Designing a minibinder against an Enterobacterales lipoprotein

The target is a lipoprotein from Enterobacterales: MTDNSVRLVVRAGILTLALLGGAACQQAKPNAAAKPQPASSVEPQRQQREAQRLQQCQQALTALQKINPEGYQEYQRAFDSLMSGASQYAGLRARVNDDTQETVDALYRYKVSRLCAAIEQAVMTGLVERGEQVK

The starting binder has 83 residues in three helices: DEEEKEERKEYRKELVEELSEIIAKLYKKASKNPKNPKNKKLLKFLKEFAKNVSRARDIIDDEDNDGDFYKLQMYLAYLQKFQ

Co-folded model of the target and the binder:
Amino acid sequence: MTDNSVRLVVRAGILTLALLGGAACQQAKPNAAAKPQPASSVEPQRQQREAQRLQQCQQALTALQKINPEGYQEYQRAFDSLMSGASQYAGLRARVNDDTQETVDALYRYKVSRLCAAIEQAVMTGLVERGEQVK
Amino acid sequence: DEEEKEERKEYRKELVEELSEIIAKLYKKASKNPKNPKNKKLLKFLKEFAKNVSRARDIIDDEDNDGDFYKLQMYLAYLQKFQ
Repeated sequence: MTDNSVRLVVRAGILTLALLGGAACQQAKPNAAAKPQPASSVEPQRQQREAQRLQQCQQALTALQKINPEGYQEYQRAFDSLMSGASQYAGLRARVNDDTQETVDALYRYKVSRLCAAIEQAVMTGLVERGEQVK
Repeated sequence: DEEEKEERKEYRKELVEELSEIIAKLYKKASKNPKNPKNKKLLKFLKEFAKNVSRARDIIDDEDNDGDFYKLQMYLAYLQKFQ
């Protein structure tokens, strides 16, 4: 049985090492001081950060099931709804224009980010409440 | 630039390969008890994810399809719970 987490980490690490040959991370650009939005210009690192956030989000949701089973159900349903919507949209994406693709893609990124932030906050709140109640 | 393009392609290939493996493995497991409601729901997602992975495989070299591959990242994270 292959360990998915180990494979992701190894692949991400290998890709990062391939970049070291150039020291060509976007951070080498002197104009980073003008605006702090150069993240989109370093595609492999951005993709790796996005993958890590999604993994952490799912891990947080799994932890929430133990911490607050009542609250967990709502967040799990929201996550299921996002997966259902994203997979349905993926079947239609090629048939809509580029502007619609960009808008709907951004919408899913936003919805995931908002849900994951809420999940992580719920985990934090639940851990604090449990700590106060144990003794 | 050309180094960024090659790294993006490599990441996309690895993502497609890993997700394909996980989908196939979970599909086999869930198919052993397909009438279980939890497995019914999972099998439905796995069929949709497999279609989307197959579509993404055909566009690995495209420069403008980050949205398709972000969704594959979403599927991978979602499926971790079932492994």

The site is a helical face of the target, with a nonpolar patch of L54, F79, M83, A86 and V112 bordered by polar residues such as Q47, E50, D80, R93 and R109. The binder's third helix lies along it, flanked by the other two.

All structures and outcomes here are computed, so experiments might tell a different story. Each variant is built on the best design so far, called the reference, and its edits carry forward only if it becomes the new reference.

1. Does D68L+Y70F improve predicted binding, or is it a liability? It's a severe liability. In the reference, the binder's D68 forms a salt bridge with target R93, and Y70 rests against target E50, L54 and R109. Leucine cannot keep that bridge, but the variant has no reliable placement, so neither edit can be singled out.

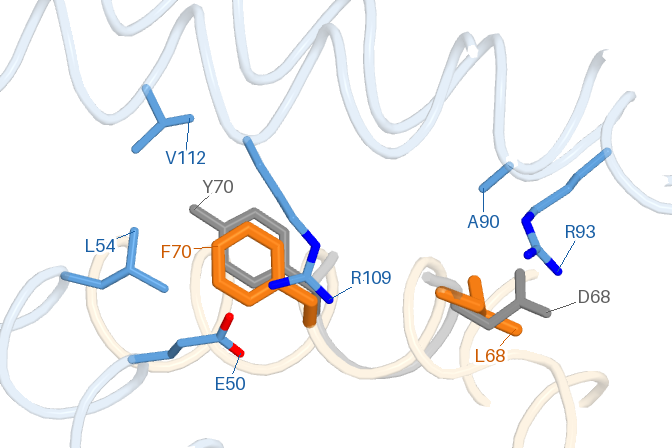
D68L+Y70F is overlaid on the reference pose near target E50, L54, R93 and R109, with old side chains gray, new ones orange and target residues blue. Dashes in these pictures mark polar contacts in a single prediction; some don't hold up in repeat predictions, and the text doesn't count them.

2. Does K81Q sacrifice predicted binding strength? No, it improves, and this variant becomes the reference. Near the end of the binder's third helix, K81 hydrogen-bonds to target Q76, whereas glutamine only grazes Q58 and Q76. The binder's M74 also loses contact with target A86, so the contacts do not explain the gain.

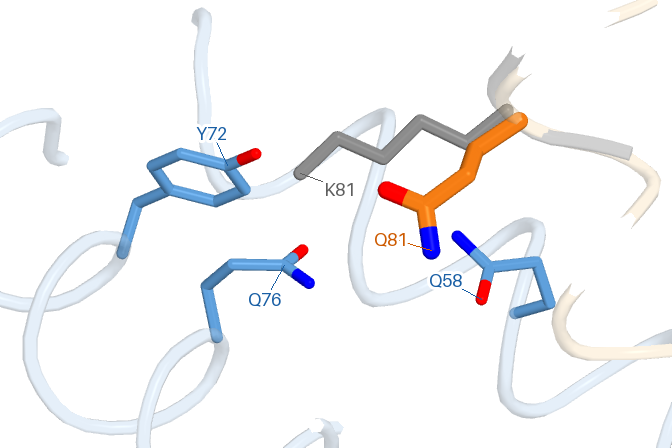
K81Q is shown with target Q58, Y72 and Q76.

3. Does G67E+Y75S retain less predicted affinity than the reference? Yes, far less, and no dependable bound arrangement emerges. The binder's G67 sits just within reach of target R93, D105 and R109, while Y75 leans on target S87. Glutamate may crowd the first spot, or serine may leave a gap at the second.

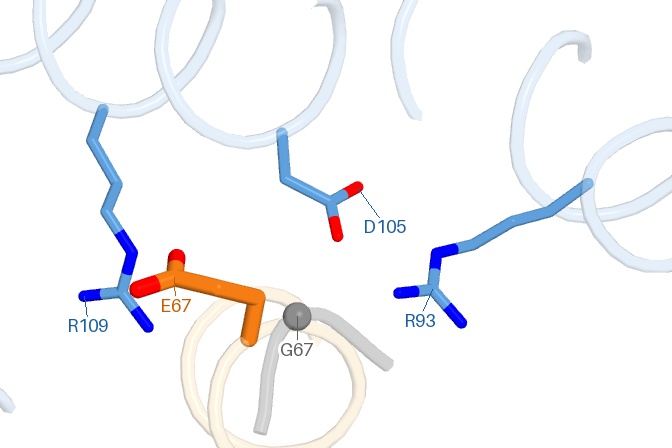
G67E is overlaid on the reference pose beside target R93, D105 and R109.

4. Does Y11F+M74L help modelled binding, or hurt it? It hurts greatly. The binder's F11 still meets target Q47, and L74 keeps methionine's partners, target L54, M83 and V112. Elsewhere, a hydrogen bond to the target's S87 backbone and some packing on A51 and L54 disappear. Branched leucine may fit less well than flexible methionine, though the tyrosine's lost hydroxyl could also matter.

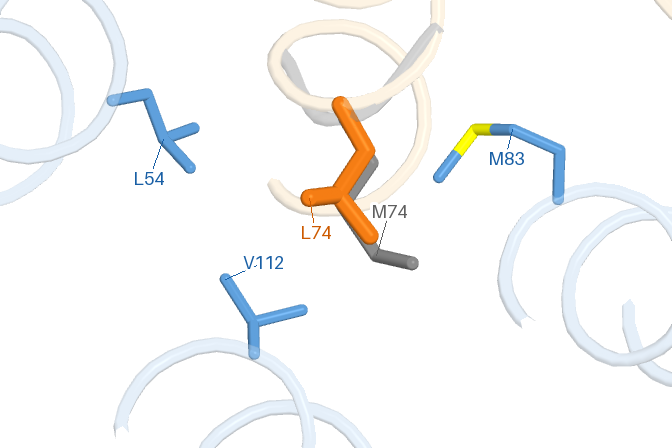
M74L is shown among target L54, M83 and V112, with the old binder overlaid on the new pose.

5. Does Y70F+K71I give up computed binding strength? No, it gains, making this the new reference. The binder's F70 keeps tyrosine's contacts and adds target V112. I71 still lies against target Y89 and A90, shedding both lysine's salt bridge to D105 and its like-charge encounter with R93. The pose shifts, and binder M74 regains target A86. Less polar side chains seem to suit this stretch, though the edits share the credit.

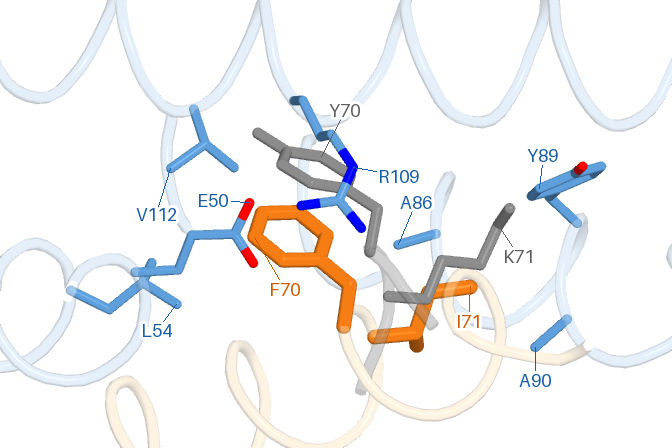
Y70F+K71I is shown with target E50, L54, Y89, A90, R109 and V112.

6. Does E7A+R12N hold less predicted affinity than the reference? No, it holds more and takes over as the reference. In the binder's first helix, A7 keeps glutamate's contact with target P44, and N12 makes a hydrogen bond to target Q47 where arginine had no steady partner. The pose shifts, breaking hydrogen bonds from binder N65 and D66. The new bond may help, as may removing an acid near target E43.

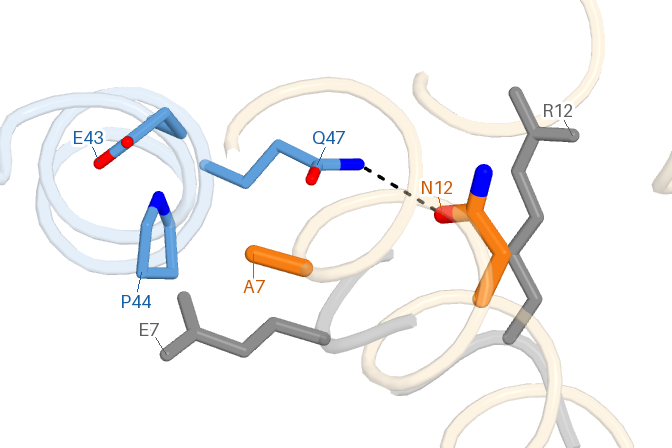
E7A+R12N is shown with target E43, P44 and Q47.

7. Is N52F+Y78L an asset to predicted binding, or a liability? It's a major liability. The binder's F52 still touches target A90 but lacks asparagine's hydrogen bond to the S87 backbone. L78 keeps target F79 and M83 but loses tyrosine's packing and hydrogen bond with D80, which binder K41 and F45 also release as the pose shifts. Either lost polar anchor could account for the drop.

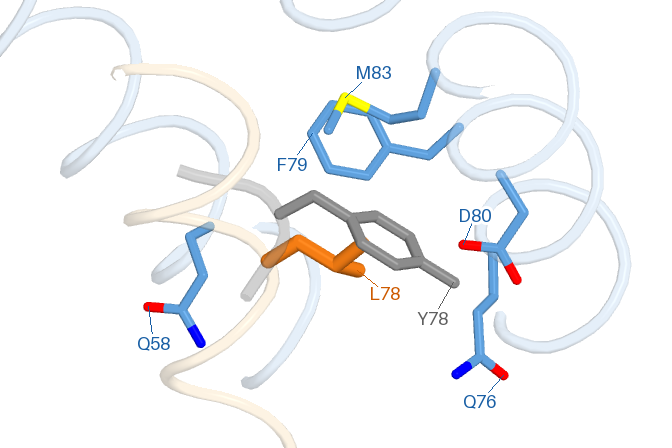
Y78L is shown with target F79, D80 and M83.

8. Does I71E sacrifice modelled binding strength? Yes, it does. The binder's I71 covers target A86, Y89 and A90, whereas glutamate reaches only A90. The pose shifts, and binder D68 trades its salt bridge with target R93 for one with R109, close to the like-charged D105. A carboxylate appears poorly suited to this largely nonpolar surface.

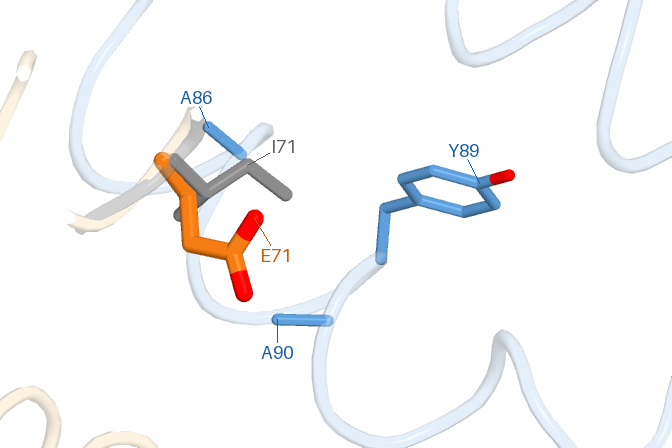
I71E is shown with target A86, Y89 and A90.

9. Does R8V+M74I retain less computed affinity than the reference? Yes, it retains less. The binder's V8 settles against target E43 and P44, where arginine made little contact. I74 keeps target M83 and V112 but loses L54 and A86. Methionine's longer reach is a plausible explanation, although the two edits are not separated.

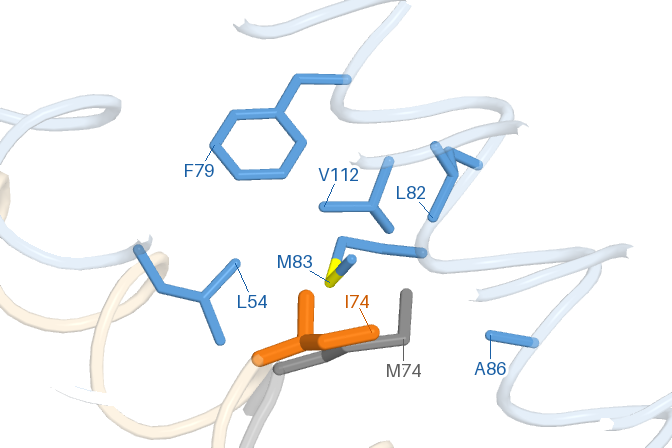
M74I is shown with target L54, M83, A86 and V112.

10. Does E21K improve predicted binding, or is it a liability? Neither; it's about neutral. This position in the binder's first helix has no lasting target contact with either side chain, which probably explains why reversing its charge matters so little.

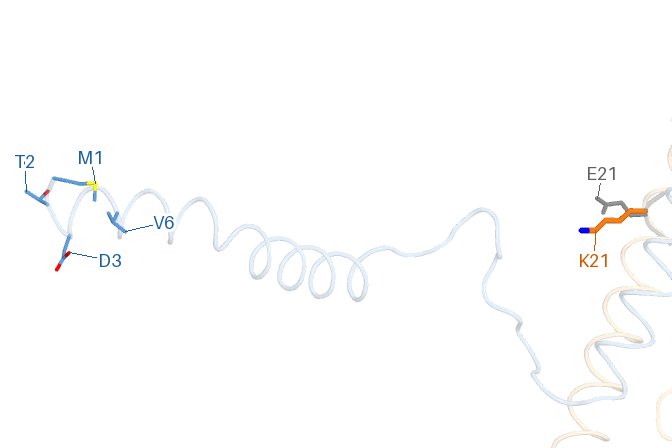
E21K is shown with target M1, T2, D3 and V6.

11. Does A77G+Y78L cost predicted binding strength? Yes, a great deal, and the binder can no longer be placed with confidence. In the reference, its A77 touches target L54, and Y78 spans target F79, D80 and M83. Glycine may loosen the helix, and leucine cannot hydrogen-bond to D80. Both variants carrying Y78L fare very poorly, which casts suspicion on it without isolating it.

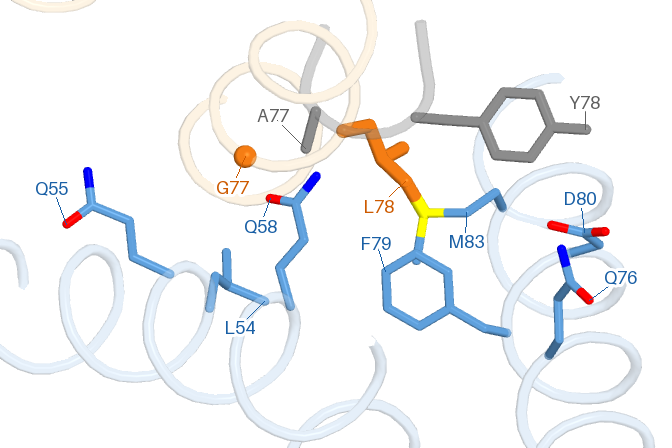
A77G+Y78L is shown with target L54, F79, D80 and M83.

12. Does E3Y keep less modelled affinity than the reference? No, it keeps about the same. Neither glutamate nor tyrosine engages the target steadily from the start of the binder's first helix. The neighboring E4 gains hydrogen bonds to the target backbone at V42 and E43, with no evident benefit.

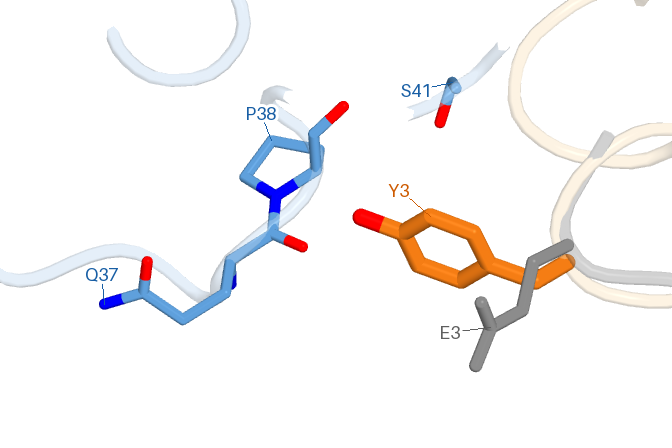
E3Y is shown near target Q37, P38 and S41, with the old binder overlaid on the new pose.

13. Does Y11H+Q73L strengthen predicted binding, or weaken it? Neither, to any clear degree. The binder's H11 gives up tyrosine's contact with target Q48 but stays on Q47 and hydrogen-bonds to it. L73 loses glutamine's bond to the target's Q47 backbone and only skims the surface. The gain and losses may offset each other.

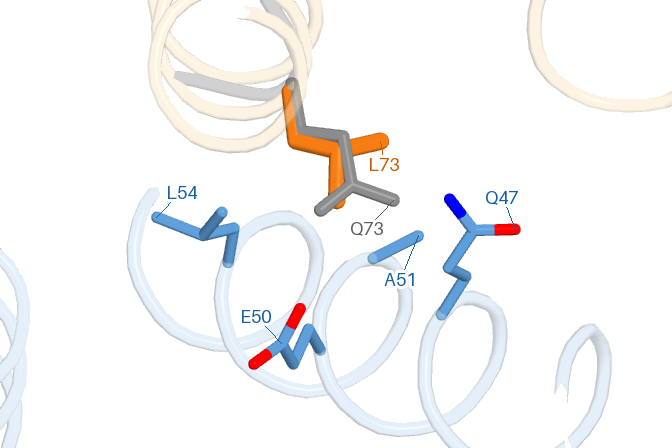
Q73L is shown with target Q47, E50, A51 and L54.

14. Does R8S+Y11H sacrifice computed binding strength? No, it is roughly preserved. The binder's S8 hydrogen-bonds to target Q47, which arginine only brushed, and H11 keeps tyrosine's contact with Q47 but not Q48. Binder Q73 swaps its backbone bond for packing on target A51 and L54. This edge of the site seems to accept several arrangements.

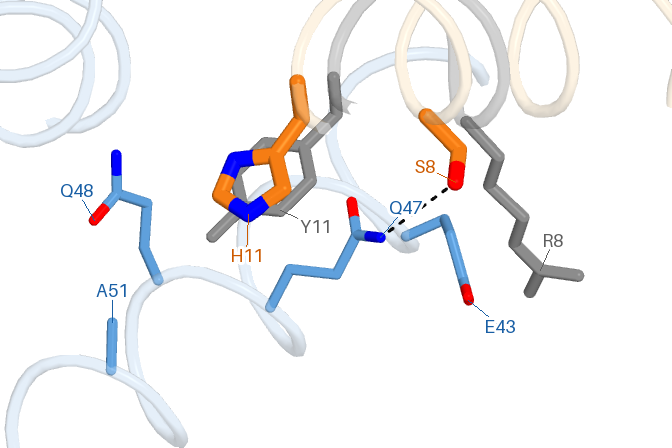
R8S+Y11H is shown with target E43, Q47, Q48 and A51.

15. Does E18L+K41E retain less predicted affinity than the reference? No, about the same. Binder position 18 has no steady target contact before or after. In the second helix, E41 replaces lysine's salt bridge to target D80 with a like-charge pairing, so that bridge appears dispensable.

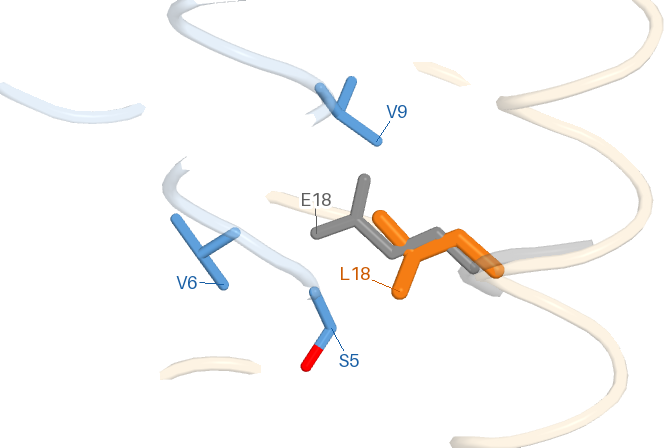
E18L is shown with target S5, V6 and V9.

16. Does F49N+D68G improve modelled binding, or is it a liability? It's a liability. The binder's F49 rests on target M83, while asparagine merely grazes S87. G68 gives up aspartate's packing and salt bridge with target R93. Lost nonpolar cover, lost charge pairing or a more flexible helix could each contribute.

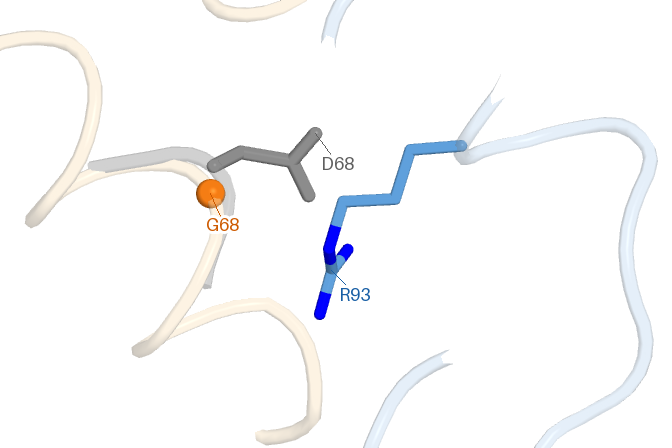
D68G is shown with target R93.

17. Does F70E give up predicted binding strength? Yes, it does. The binder's F70 lies against target E50, R109 and V112. Glutamate forms a salt bridge with R109, but it sits near the negative E50 and loses V112. The bridge apparently cannot make up for the repulsion and the missing ring.

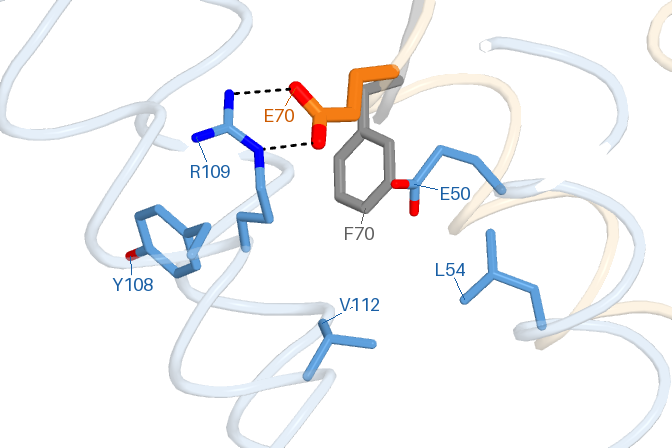
F70E is shown with target E50, R109 and V112.

18. Does F70K+Q80N hold less computed affinity than the reference? Yes, it holds less. The binder's K70 scarcely reaches target E50 and R109 and loses the ring's contact with V112. Binder position 80 moves from target Q55 to Q58. Given the F70E result, losing the ring is the likelier cause, though Q80N may contribute.

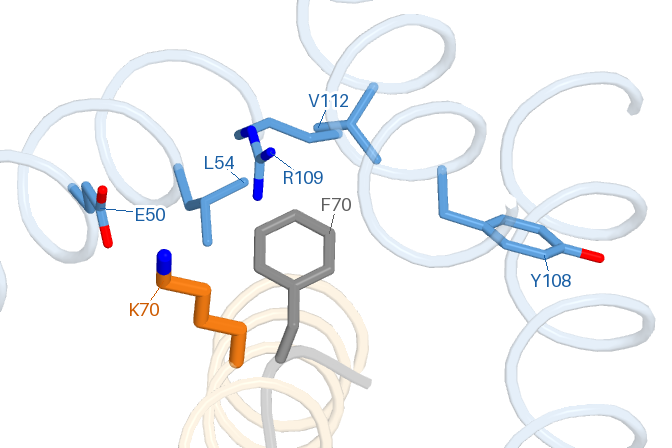
F70K is shown with target E50, R109 and V112.

The best design overall is variant 6, which carries E7A+R12N+Y70F+K71I+K81Q. It has a confidently modelled interface and is predicted to bind far better than the starting design.

Its sequence is: DEEEKEARKEYNKELVEELSEIIAKLYKKASKNPKNPKNKKLLKFLKEFAKNVSRARDIIDDEDNDGDFFILQMYLAYLQQFQ

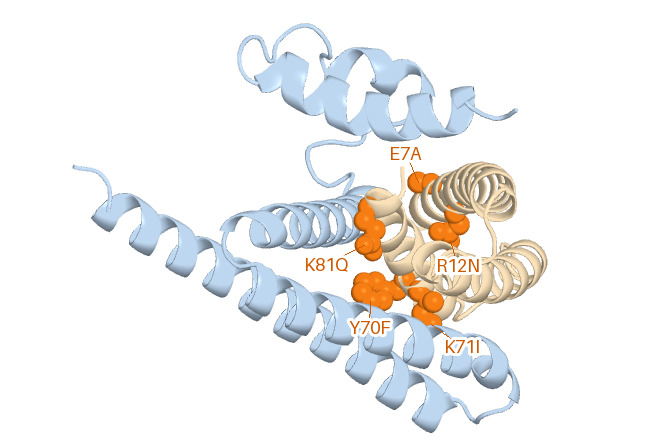
The final complex shows the target in pale blue and the binder in pale orange, with side chains that differ from the start as orange spheres.

What does this target want from a binder? The predictions favor a third helix with a closely fitted, largely nonpolar face: phenylalanine at 70 against target E50, R109 and V112, and isoleucine at 71 over target A86, Y89 and A90. On the less direct evidence of paired edits, they also favor flexible methionine at 74 across the central patch and tyrosine at 78, which both packs and hydrogen-bonds to target D80.

Around that core, the predictions favor glutamine over lysine at binder position 81, and A7 together with N12. More tentatively, they support keeping the binder's D68 for target R93 and N52 for the target's S87 backbone, along with binder F49, G67, Y75 and A77. Binder positions 3, 18, 21 and 41 tolerate the edits tried. The changes to avoid, by these predictions, are charges at 70 or 71, and probably branched replacements at 74 or 78 and loss of the acid at 68.